Scientist: What is the target, and where does the binder sit on it?

Colleague: It is a lectin from the fungus Trametes cubensis, or possibly one domain of it. An antibody Fv covers several strands and their neighboring loops. A structure prediction model supplies every structure and outcome here, and none is measured.

Scientist: The lectin's sequence is: MSGRFVVVNNSSAPVYAFVSKYSYAQGSDAWYSIPAGAADVWARDNWELIAFTIGDDNRAGVYVKVNKTVIYNSISDLVIVN

The starting Fv is: VH: EVQLVQSGAEVKKPGASVKVSCKASGYTRTDYFFYWVRQAPGQGLEWIGEIDHGGGKANFNEKFKSRATLTVDTSTSTAYLELSSLRSEDTAVYYCARRAFEDYWGQGTLVTVSS VL: DIQMTQSPSSLSASVGDRVTITCKASQNINILLAWFQQKPGKAPKGLIRSRSGLESGVPSRFSGSGSGTDFTLTISSLQPEDFATYYCQQEYSYPLTFGQGTKVEIK

Predicted complex (target, then binder):
Amino acid sequence: MSGRFVVVNNSSAPVYAFVSKYSYAQGSDAWYSIPAGAADVWARDNWELIAFTIGDDNRAGVYVKVNKTVIYNSISDLVIVN
Amino acid sequence: EVQLVQSGAEVKKPGASVKVSCKASGYTRTDYFFYWVRQAPGQGLEWIGEIDHGGGKANFNEKFKSRATLTVDTSTSTAYLELSSLRSEDTAVYYCARRAFEDYWGQGTLVTVSS
Amino acid sequence: DIQMTQSPSSLSASVGDRVTITCKASQNINILLAWFQQKPGKAPKGLIRSRSGLESGVPSRFSGSGSGTDFTLTISSLQPEDFATYYCQQEYSYPLTFGQGTKVEIK
């Protein structure tokens, strides 16, 4: 089954997001900026690592099952929803 | 600049099939989806389904799953919606879209099903 | 499937009025709601994503709020170009269902 990750930037500043591509070799595994209030989507087939940065030591990450949405509120507040 | 250009209007009889194309240009990432929506005259929007741009797998609204086929020709970046066993209630404008950080919509394709 | 119900189905208002459209989900969708504007003969246009994220080029008079099941689109000062039909859509789970639409007419 084809799947997706959605990443929502529910903060007031841009965040850089990275979604690994272990399950989908032709996917993109680079850092992408997501503006405040915006969302982006990645096609994937299974669990992936999703990382966030706003610079230097301000980094966070989660290992997430496909077909989930990750809501970024801050480096210390990531919410995984259906 | 991303653009989605759809094929022209179609007139079909009940029981026939229709194949609507959606050619994408101007994008650099392949792990997005082609999104299909329709709108009957004077009615609201209805999500049909989506297919990844790499052409592998589709997700459908169950209502359409038995009659709809989604495909992608990756060499031309063109998505296709084929809807079979047409009925008069399938008369609608069919839209494709690429929905991500930025949304892009095709111009729509009117499909008319009449006896 | 998550059912999306908009209120009202239509309304008439004057230029300068504050207009409020509501959208109710049949189950919790967190903040994963989008709003679209559609003018006659045109494709839909995204206005708001993830409850309150304003799409590029959308005037600041548009705003969205809510969470869980109850969501609101507000137009703070209605302009003549805002005559359109407005749709909400949940992006929480497949199938990605739309509300039935709200037609806004300018008096």
């Amino acid at each position: 089954m084809s799947g997706r990750f959605v990443v929502v930037n529910n903060s007031s500043a841009p965040v850089y997001a990275f979604v690994s591509k272990y399950s989908y070799a032709q996917g993109s595994d680079a850092w992408y900026s997501i503006p405040a209030g915006a969302a982006d989507v990645w096609a994937r087939d299974n669990w992936e690592l999703i990382a966030f940065t706003i610079g230097d030591d301000n980094r966070a990450g989660v290992y997430v099952k496909v077909n989930k949405t990750v809501i970024y509120n801050s480096i210390s507040d990531l919410v995984i929803v259906n | 600049e991303v653009q989605l250009v759809q094929s022209g209007a179609e007139v079909k009889k009940p029981g026939a099939s229709v194949k609507v194309s959606c050619k994408a240009s101007g994008y650099t990432r392949t792990d997005y989806f082609f999104y299909w929506v329709r709108q009957a005259p004077g009615q609201g929007l209805e999500w049909i389904g989506e297919i990844d741009h790499g052409g592998g797998k589709a997700n459908f609204n169950e209502k359409f799953k038995s009659r709809a086929t989604l495909t992608v020709d990756t060499s031309t970046s063109t998505a296709y919606l084929e809807l079979s066993s047409l009925r008069s209630e399938d008369t609608a404008v069919y839209y494709c879209a690429r929905r991500a950080f930025e949304d892009y919509w095709g111009q729509g394709t009117l499909v008319t099903v009449s006896s | 499937d998550i059912q999306m119900t908009q209120s009202p189905s239509s309304l008439s208002a004057s230029v300068g009025d504050r207009v409020t459209i509501t959208c109710k989900a049949s189950q919790n969708i967190n903040i994963l709601l989008a709003w679209f504007q559609q003018k006659p003969g045109k494709a839909p246009k995204g206005l708001i994503r993830s409850r309150s994220g304003l799409e590029s080029g959308v005037p600041s008079r548009f705003s969205g709020s809510g969470s869980g099941t109850d969501f609101t689109l507000t137009i703070s000062s209605l302009q003549p170009e805002d005559f359109a039909t407005y749709y909400c859509q949940q992006e929480y789970s497949y199938p990605l269902t739309f509300g039935q639409g709200t037609k806004v007419e300018i008096k």

Numbering runs sequentially along each chain. Binder residues carry a VH or VL label, and unlabelled ones are the lectin's. How does the starting pose look?

Colleague: VH Arg29 and VH Asp31 form salt bridges with Asp40 and Arg44, while VH Phe33 rests against Arg4, Val41 and Ala43. VL reaches Asn10, Thr69 and Ile71. Each variant is compared with the template, the best design so far.

Scientist: What happens with VH Thr30 to Asn and VL Gly53 to Ser?

Colleague: The pair is predicted to weaken binding. VH Asn30, in CDR-H1, keeps threonine's hydrogen bond to the Gln26 backbone. VL Ser53, in CDR-L2, packs against Gly37 and bonds to its backbone, where glycine only grazes it. These contacts don't explain the loss.

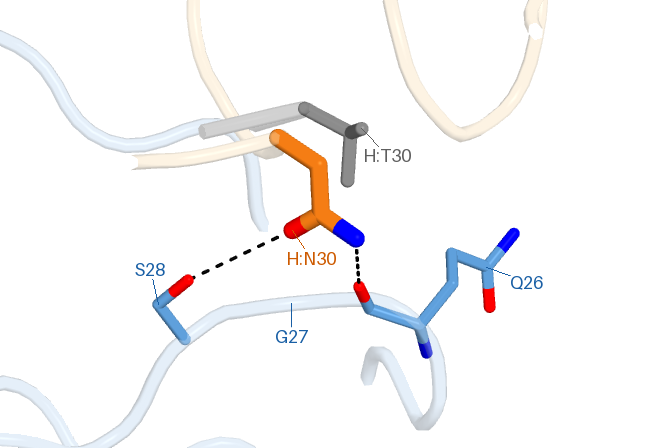
VH Thr30 to Asn beside Gln26, Gly27 and Ser28, with the old side chain gray, the new one orange and lectin residues blue. Throughout, dashed lines are the polar contacts of just the one model drawn; the text counts only contacts that most of the models share.

Scientist: And VL Ile31 to Phe, in CDR-L1?

Colleague: Computed binding goes down. Both side chains lie against Asn10 and Ile71, but elsewhere VH Glu50 loses its salt bridge to Arg4, and VH Asp31 its packing on Tyr24. The larger ring may nudge the whole Fv.

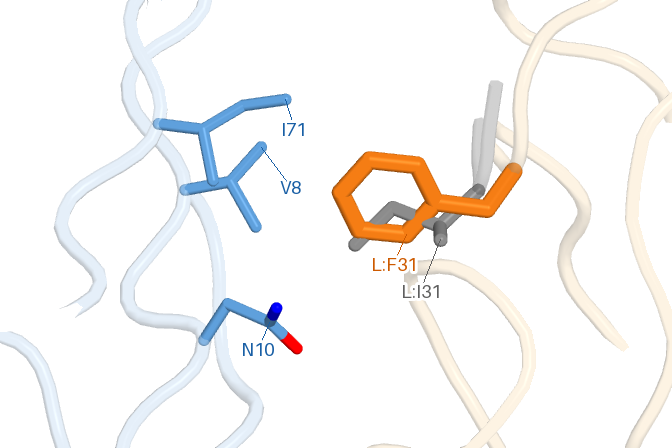
VL Ile31 to Phe with Val8, Asn10 and Ile71.

Scientist: What about VH Thr30 to Leu?

Colleague: That is a predicted gain, and it becomes the template. Leucine gives up the hydrogen bond to Gln26 and only brushes that residue, and the VH Glu50 salt bridge goes too. The contacts don't account for the improvement, but both bonds appear dispensable.

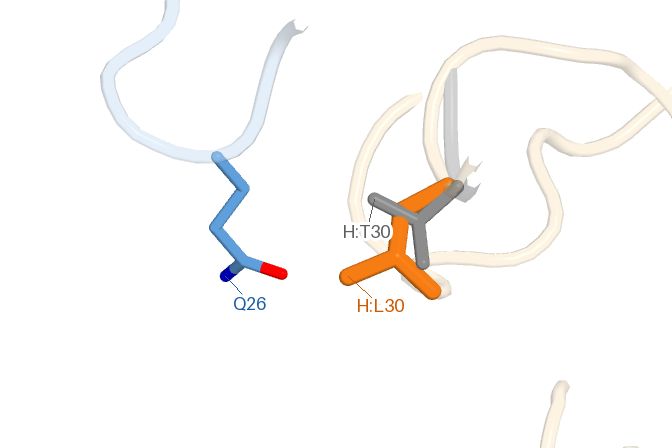
VH Thr30 to Leu next to Gln26.

Scientist: How do VH Phe33 to Tyr and VL Leu32 to Val fare?

Colleague: They are predicted to destabilize the complex greatly. VH Tyr33 keeps the CDR-H1 packing on Arg4, Val41 and Ala43 and adds a hydrogen bond to the Gly3 backbone. VL Val32 still meets Thr69, but neighboring VL Ile31 loses Ile71. Burying a hydroxyl can cost more than its bond repays, though either mutation could be responsible.

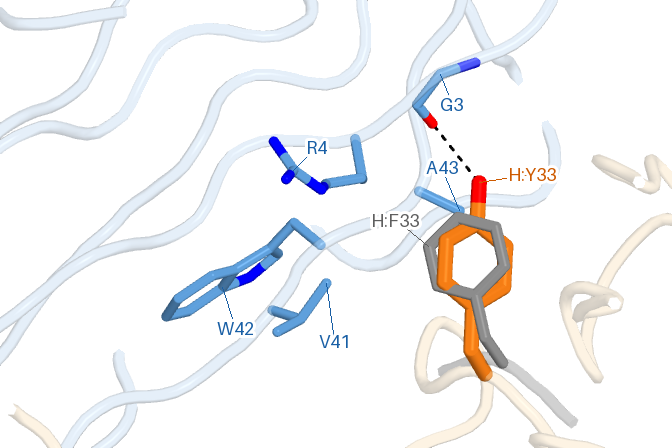
VH Phe33 to Tyr among Gly3, Arg4, Val41, Trp42 and Ala43.

Scientist: Suppose VL takes Ile31 to Tyr, Leu32 to Thr and Tyr94 to Met?

Colleague: That variant is inferior by the score. VL Tyr31 keeps Ile71 but loses Asn10, and VL Thr32 has no stable hold on Thr69. In CDR-L3, VL Met94 only skims Arg4, where tyrosine packs. Thinner packing at all three positions plausibly outweighs the return of the VH Glu50 salt bridge.

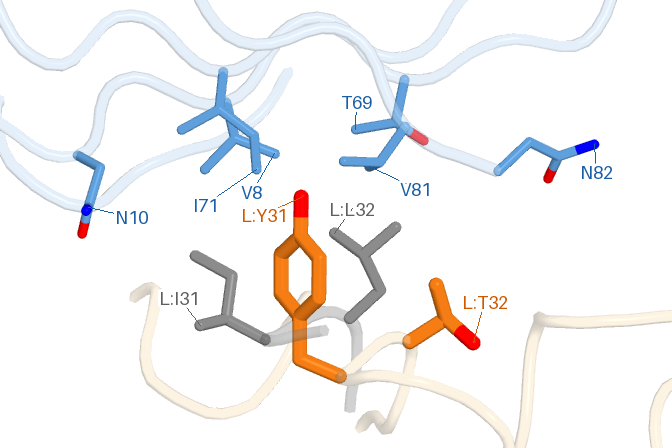
VL Ile31 to Tyr and VL Leu32 to Thr near Asn10, Thr69 and Ile71.

Scientist: What of VH Gly54 to Ala, VH Phe101 to Tyr and VL Arg51 to Phe?

Colleague: Together they give a predicted loss. VH Ala54 gains packing on Gln26, and VH Tyr101, in CDR-H3, on Pro35 and Ala38. VL Phe51 stays as marginal to Asn10 as the arginine. However, VH Arg29 and VH Asp31 lose their hydrogen bonds to the backbone of Val41 and Ala43, which may matter more than the added packing.

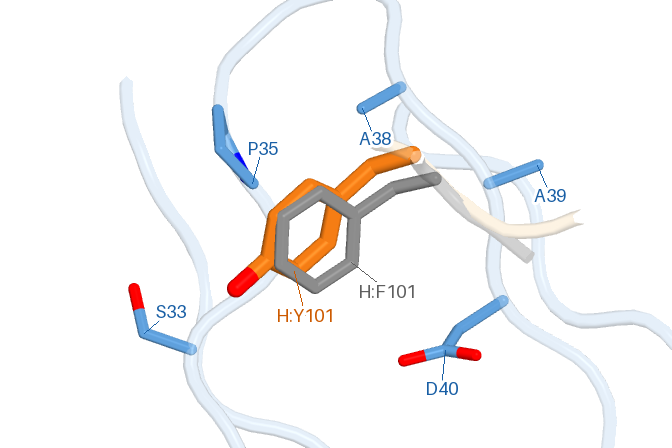
VH Phe101 to Tyr near Pro35, Ala38 and Ala39.

Scientist: And VL Ser50 to Trp alone?

Colleague: Computed binding drops sharply. The small CDR-L2 serine fits against Val8, whereas with tryptophan the Fv has no reliable placement. There is probably no room for so large a ring.

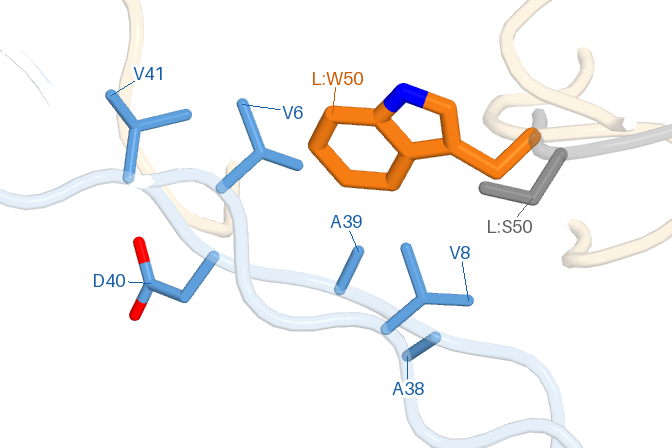
VL Ser50 to Trp near Val6, Val8 and Ala39.

Scientist: What does VL Leu32 to Val do by itself?

Colleague: It is predicted to weaken binding. Valine still touches Thr69, and VL Tyr92 even gains hydrogen bonds to Asn82, so the contacts offer no clear cause. Leucine's longer reach may simply fit better. The loss is smaller than with VH Tyr33 included, suggesting that the tyrosine carries its own cost.

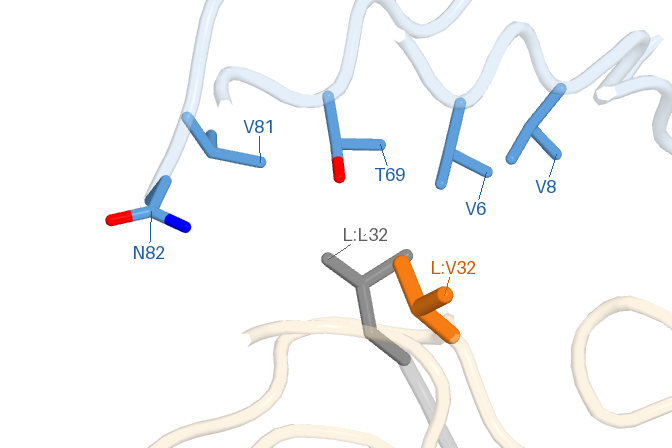
VL Leu32 to Val near Thr69, Val81 and Asn82.

Scientist: How about VH Arg29 to Ile with VL Gly53 to Leu?

Colleague: The predicted loss is large, and the pose becomes uncertain. VH Arg29 normally lies against Ser28, Tyr32 and Trp42, pairs with Asp40 and bonds to the Val41 backbone. Isoleucine has neither that charge nor that reach. VL Leu53 also adds bulk beside Gly37, so the blame can't be divided.

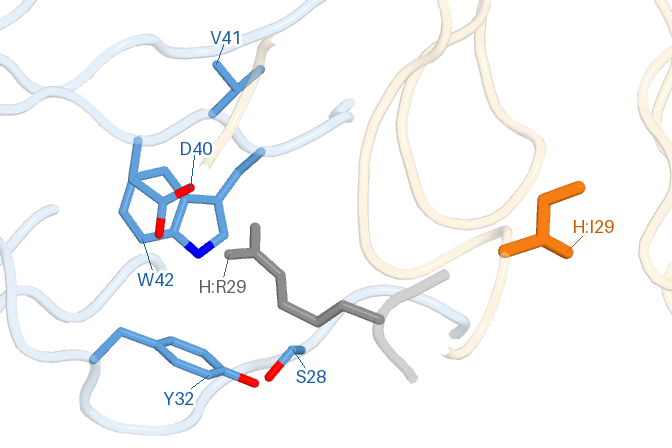
VH Arg29 to Ile, laid onto the template's pose, with Tyr32, Asp40, Val41 and Trp42.

Scientist: And VH Tyr35 to Ile with VL Glu91 to Ile?

Colleague: Computed binding is essentially unchanged, and the template stays. VH Tyr35 has only a faint contact with Val41, which isoleucine drops. VL position 91 hardly reaches Arg4 with either side chain. Both seem peripheral.

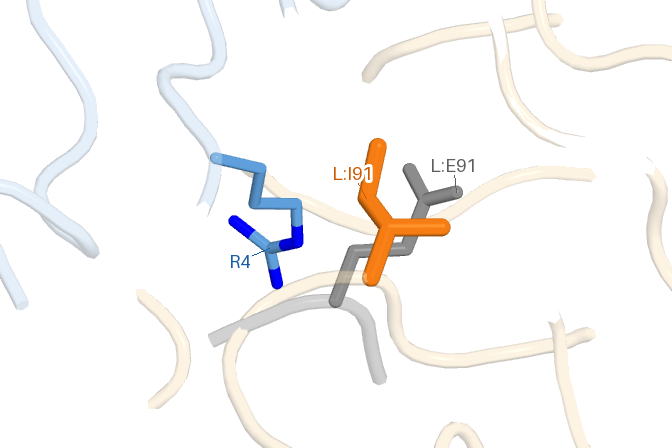
VL Glu91 to Ile beside Arg4.

Scientist: What if VH Tyr35 to Ile comes with VL Asn30 to Arg and VL Ser50 to Asp?

Colleague: That is predicted to destabilize the complex severely, and no dependable pose emerges. VH Ile35 is tolerated in the previous variant, so suspicion falls on VL. Aspartate puts a charge where serine meets nonpolar Val8, and arginine adds length and charge where asparagine skirts Ile71 and Val81. Either could suit these hydrophobic surfaces poorly.

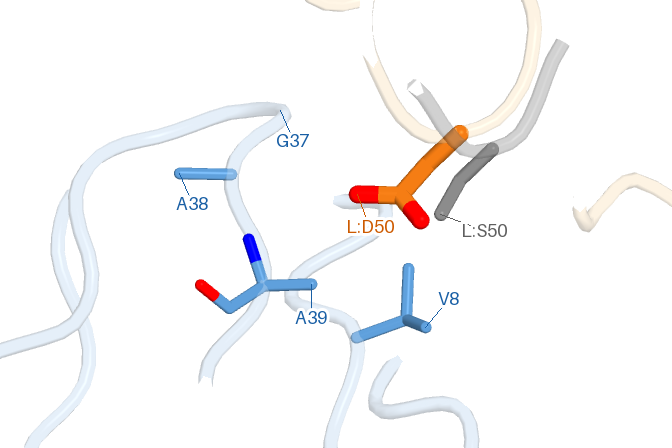
VL Ser50 to Asp near Val8, Gly37, Ala38 and Ala39.

Scientist: What comes of VH Arg29 to Pro and VH Asp31 to Met?

Colleague: The variant is far inferior by the score, with no trustworthy pose. Besides the arginine's contacts, the template relies on VH Asp31, which pairs with Arg44 and hydrogen-bonds to the Ser28 and Ala43 backbones. The mutations remove both charges, and proline may also distort CDR-H1.

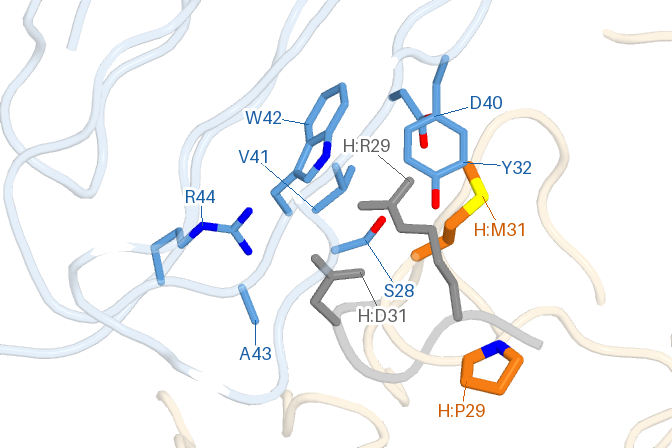
VH Arg29 to Pro and VH Asp31 to Met, laid onto the template's pose, with Asp40, Trp42, Ala43 and Arg44.

Scientist: And VH Asn59 to Ser, VH Phe101 to Tyr and VL Gly53 to Asn?

Colleague: Computed binding falls steeply. VH Ser59 loses a light touch on Ser2 and Gly3, while VL Asn53 packs against Gly37. VH Tyr101 again gains Pro35 and Ala38, and again the CDR-H1 bonds to Val41 and Ala43 disappear. The repetition hints that this tyrosine shifts the pose, though it never appears alone.

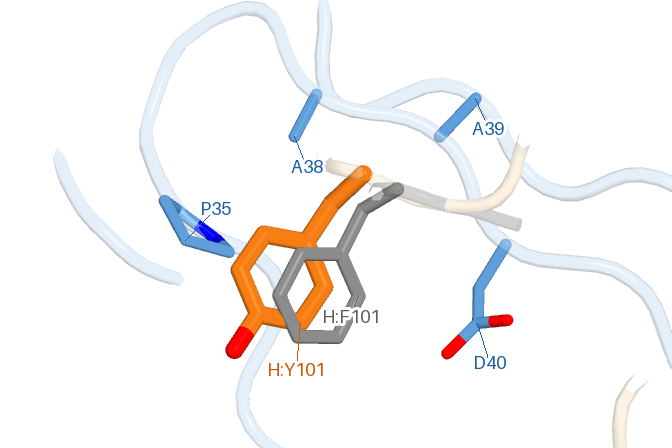
VH Phe101 to Tyr with Pro35, Ala38, Ala39 and Asp40.

Scientist: What about VH Asp52 to Trp with VH Glu102 to Phe?

Colleague: They are predicted to strengthen binding and are carried forward. In CDR-H2, the aspartate hydrogen-bonds to Tyr24 and packs against it and Ala43. Tryptophan trades that bond for one to the Gly3 backbone and extends the packing to Arg44 and Asp45. It also removes a negative charge near Asp45. VH position 102 has no lasting contact either way, so tryptophan is the likelier contributor, although an indirect effect of the phenylalanine is possible.

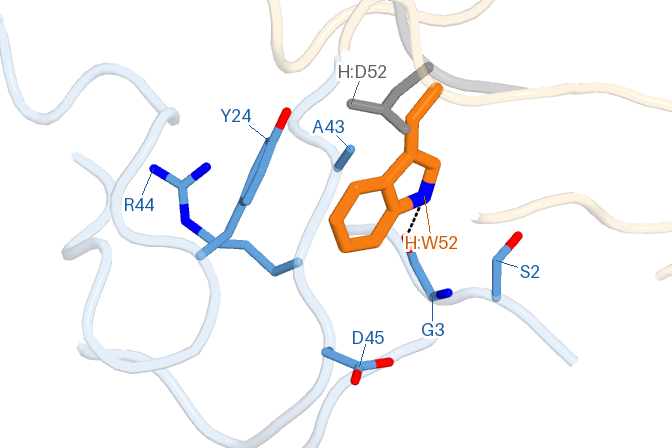
VH Asp52 to Trp among Gly3, Tyr24, Ala43, Arg44 and Asp45.

Scientist: How do VH Ala58 to Glu and VL Gly53 to Leu compare?

Colleague: They bring a large predicted loss. VH position 58 remains at the fringe of Ser2. VL Leu53 presses against Gly37, and VL Ile31 loses Asn10. Every variant that replaces VL Gly53 fares worse, so this close approach may need glycine, but other mutations always accompany the change.

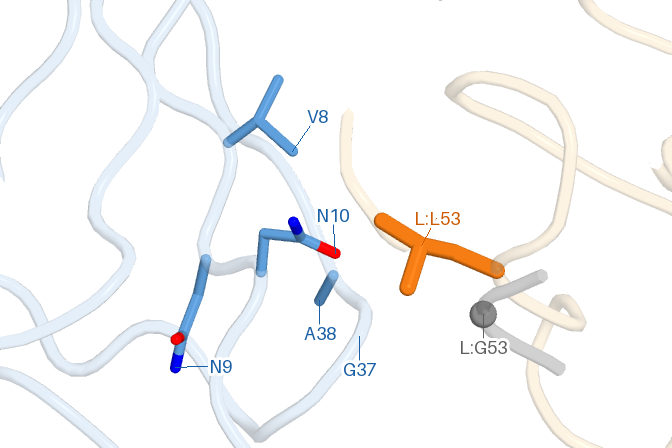
VL Gly53 to Leu near Asn10, Gly37 and Ala38.

Scientist: And VH Ala100 to Gly with VL Leu96 to Trp?

Colleague: Computed binding goes up, making this the template. VL Trp96, in CDR-L3, packs against Arg4, which leucine doesn't steadily reach, and aromatic rings suit arginine's flat, charged group. VH Gly100, like the alanine, only grazes Asp40 and Val41. VL Gly53 also gains a backbone hydrogen bond with Gly37. The ring is a plausible cause, but it isn't isolated.

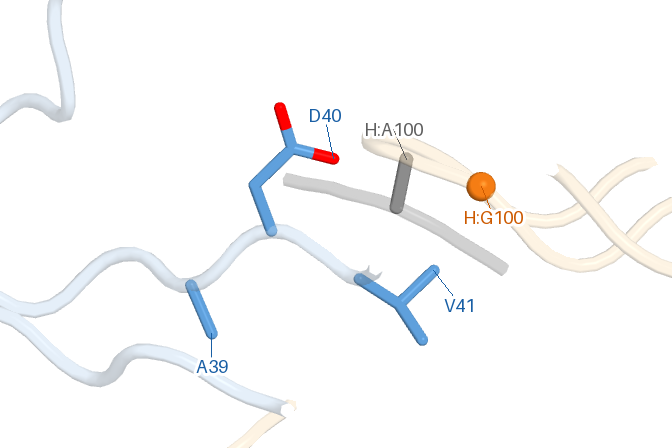
VH Ala100 to Gly beside Ala39, Asp40 and Val41.

Scientist: What happens with VH Tyr32 to Trp, VL Ile31 to Leu and VL Arg49 to Tyr?

Colleague: The combination is predicted to weaken binding considerably. VH Trp32 loses tyrosine's hydrogen bond to Asp40 and its packing on Val41, and VH Phe101 lets go of Asp40 too. VL Leu31 keeps Ile71 but loses Val8 and Asn10. New packing from framework VL Tyr49 on Val6 and Ala39, and a salt bridge from VH Arg98 to Asp40, apparently don't compensate.

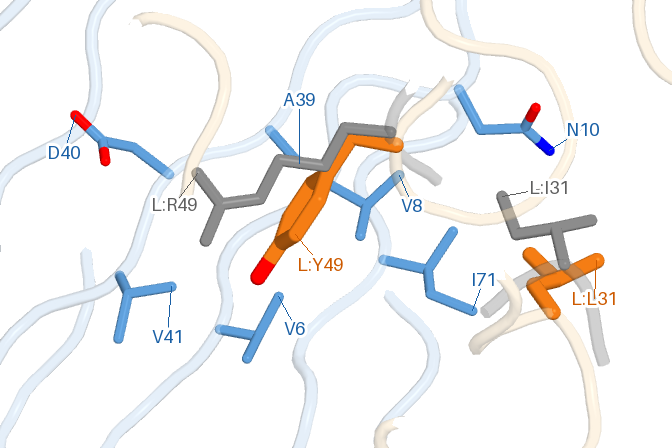
VL Arg49 to Tyr and VL Ile31 to Leu with Val6, Val8, Asn10, Ala39 and Ile71.

Scientist: And VH Leu30 to Ile, VH Gly100 to Tyr and VL Tyr94 to His?

Colleague: These are predicted to stabilize the complex, and all three are kept. VH Tyr100 lies across Val6, Ala39, Asp40 and Val41, covering a mostly nonpolar strand surface that glycine leaves nearly untouched. VH Ile30 keeps leucine's packing on Gln26 but loses a backbone bond to Tyr24, and VL His94 gives up only faint contacts. Filling the space at VH position 100 is the likeliest explanation.

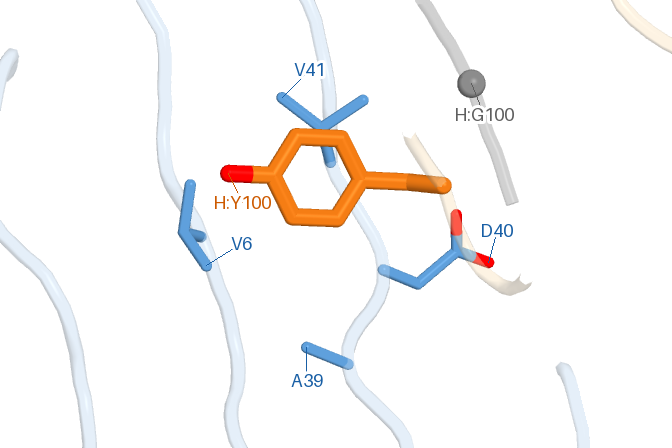
VH Gly100 to Tyr against Val6, Ala39, Asp40 and Val41.

Scientist: Which design is best overall?

Colleague: That last variant, which is far superior to the start by the score and has a confidently predicted interface. It carries VH Ile30, VH Trp52, VH Tyr100, VH Phe102, VL His94 and VL Trp96. Its sequence is: VH: EVQLVQSGAEVKKPGASVKVSCKASGYTRIDYFFYWVRQAPGQGLEWIGEIWHGGGKANFNEKFKSRATLTVDTSTSTAYLELSSLRSEDTAVYYCARRYFFDYWGQGTLVTVSS VL: DIQMTQSPSSLSASVGDRVTITCKASQNINILLAWFQQKPGKAPKGLIRSRSGLESGVPSRFSGSGSGTDFTLTISSLQPEDFATYYCQQEYSHPWTFGQGTKVEIK

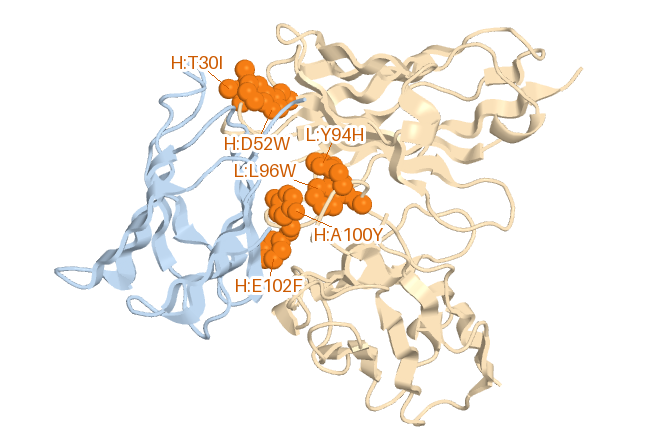
The final complex, with the lectin pale blue, the Fv pale orange and side chains that differ from the start as orange spheres.

Scientist: So what does this lectin want from a binder?

Colleague: The predictions favor a CDR-H1 anchored along Asp40 to Arg44, with VH Arg29 and VH Asp31 supplying complementary charges, VH Tyr32 bonding to Asp40 and VH Phe33 packing on Val41. Around it they favor aromatic rings where there is room: VH Trp52 by Tyr24 and Arg44, VH Tyr100 over Val6 and Val41, and VL Trp96 against Arg4, though each arrives with other mutations. Aliphatic side chains suit VH position 30, and VL Ile31 and VL Leu32 are best left as they are.

They disfavor bulk at VL Ser50 and, less certainly, charge there, any replacement of VL Gly53, and tyrosine at VH positions 33 and 101. An extra hydrogen bond or salt bridge is no guarantee of a predicted gain, especially when CDR-H1 loses its hold.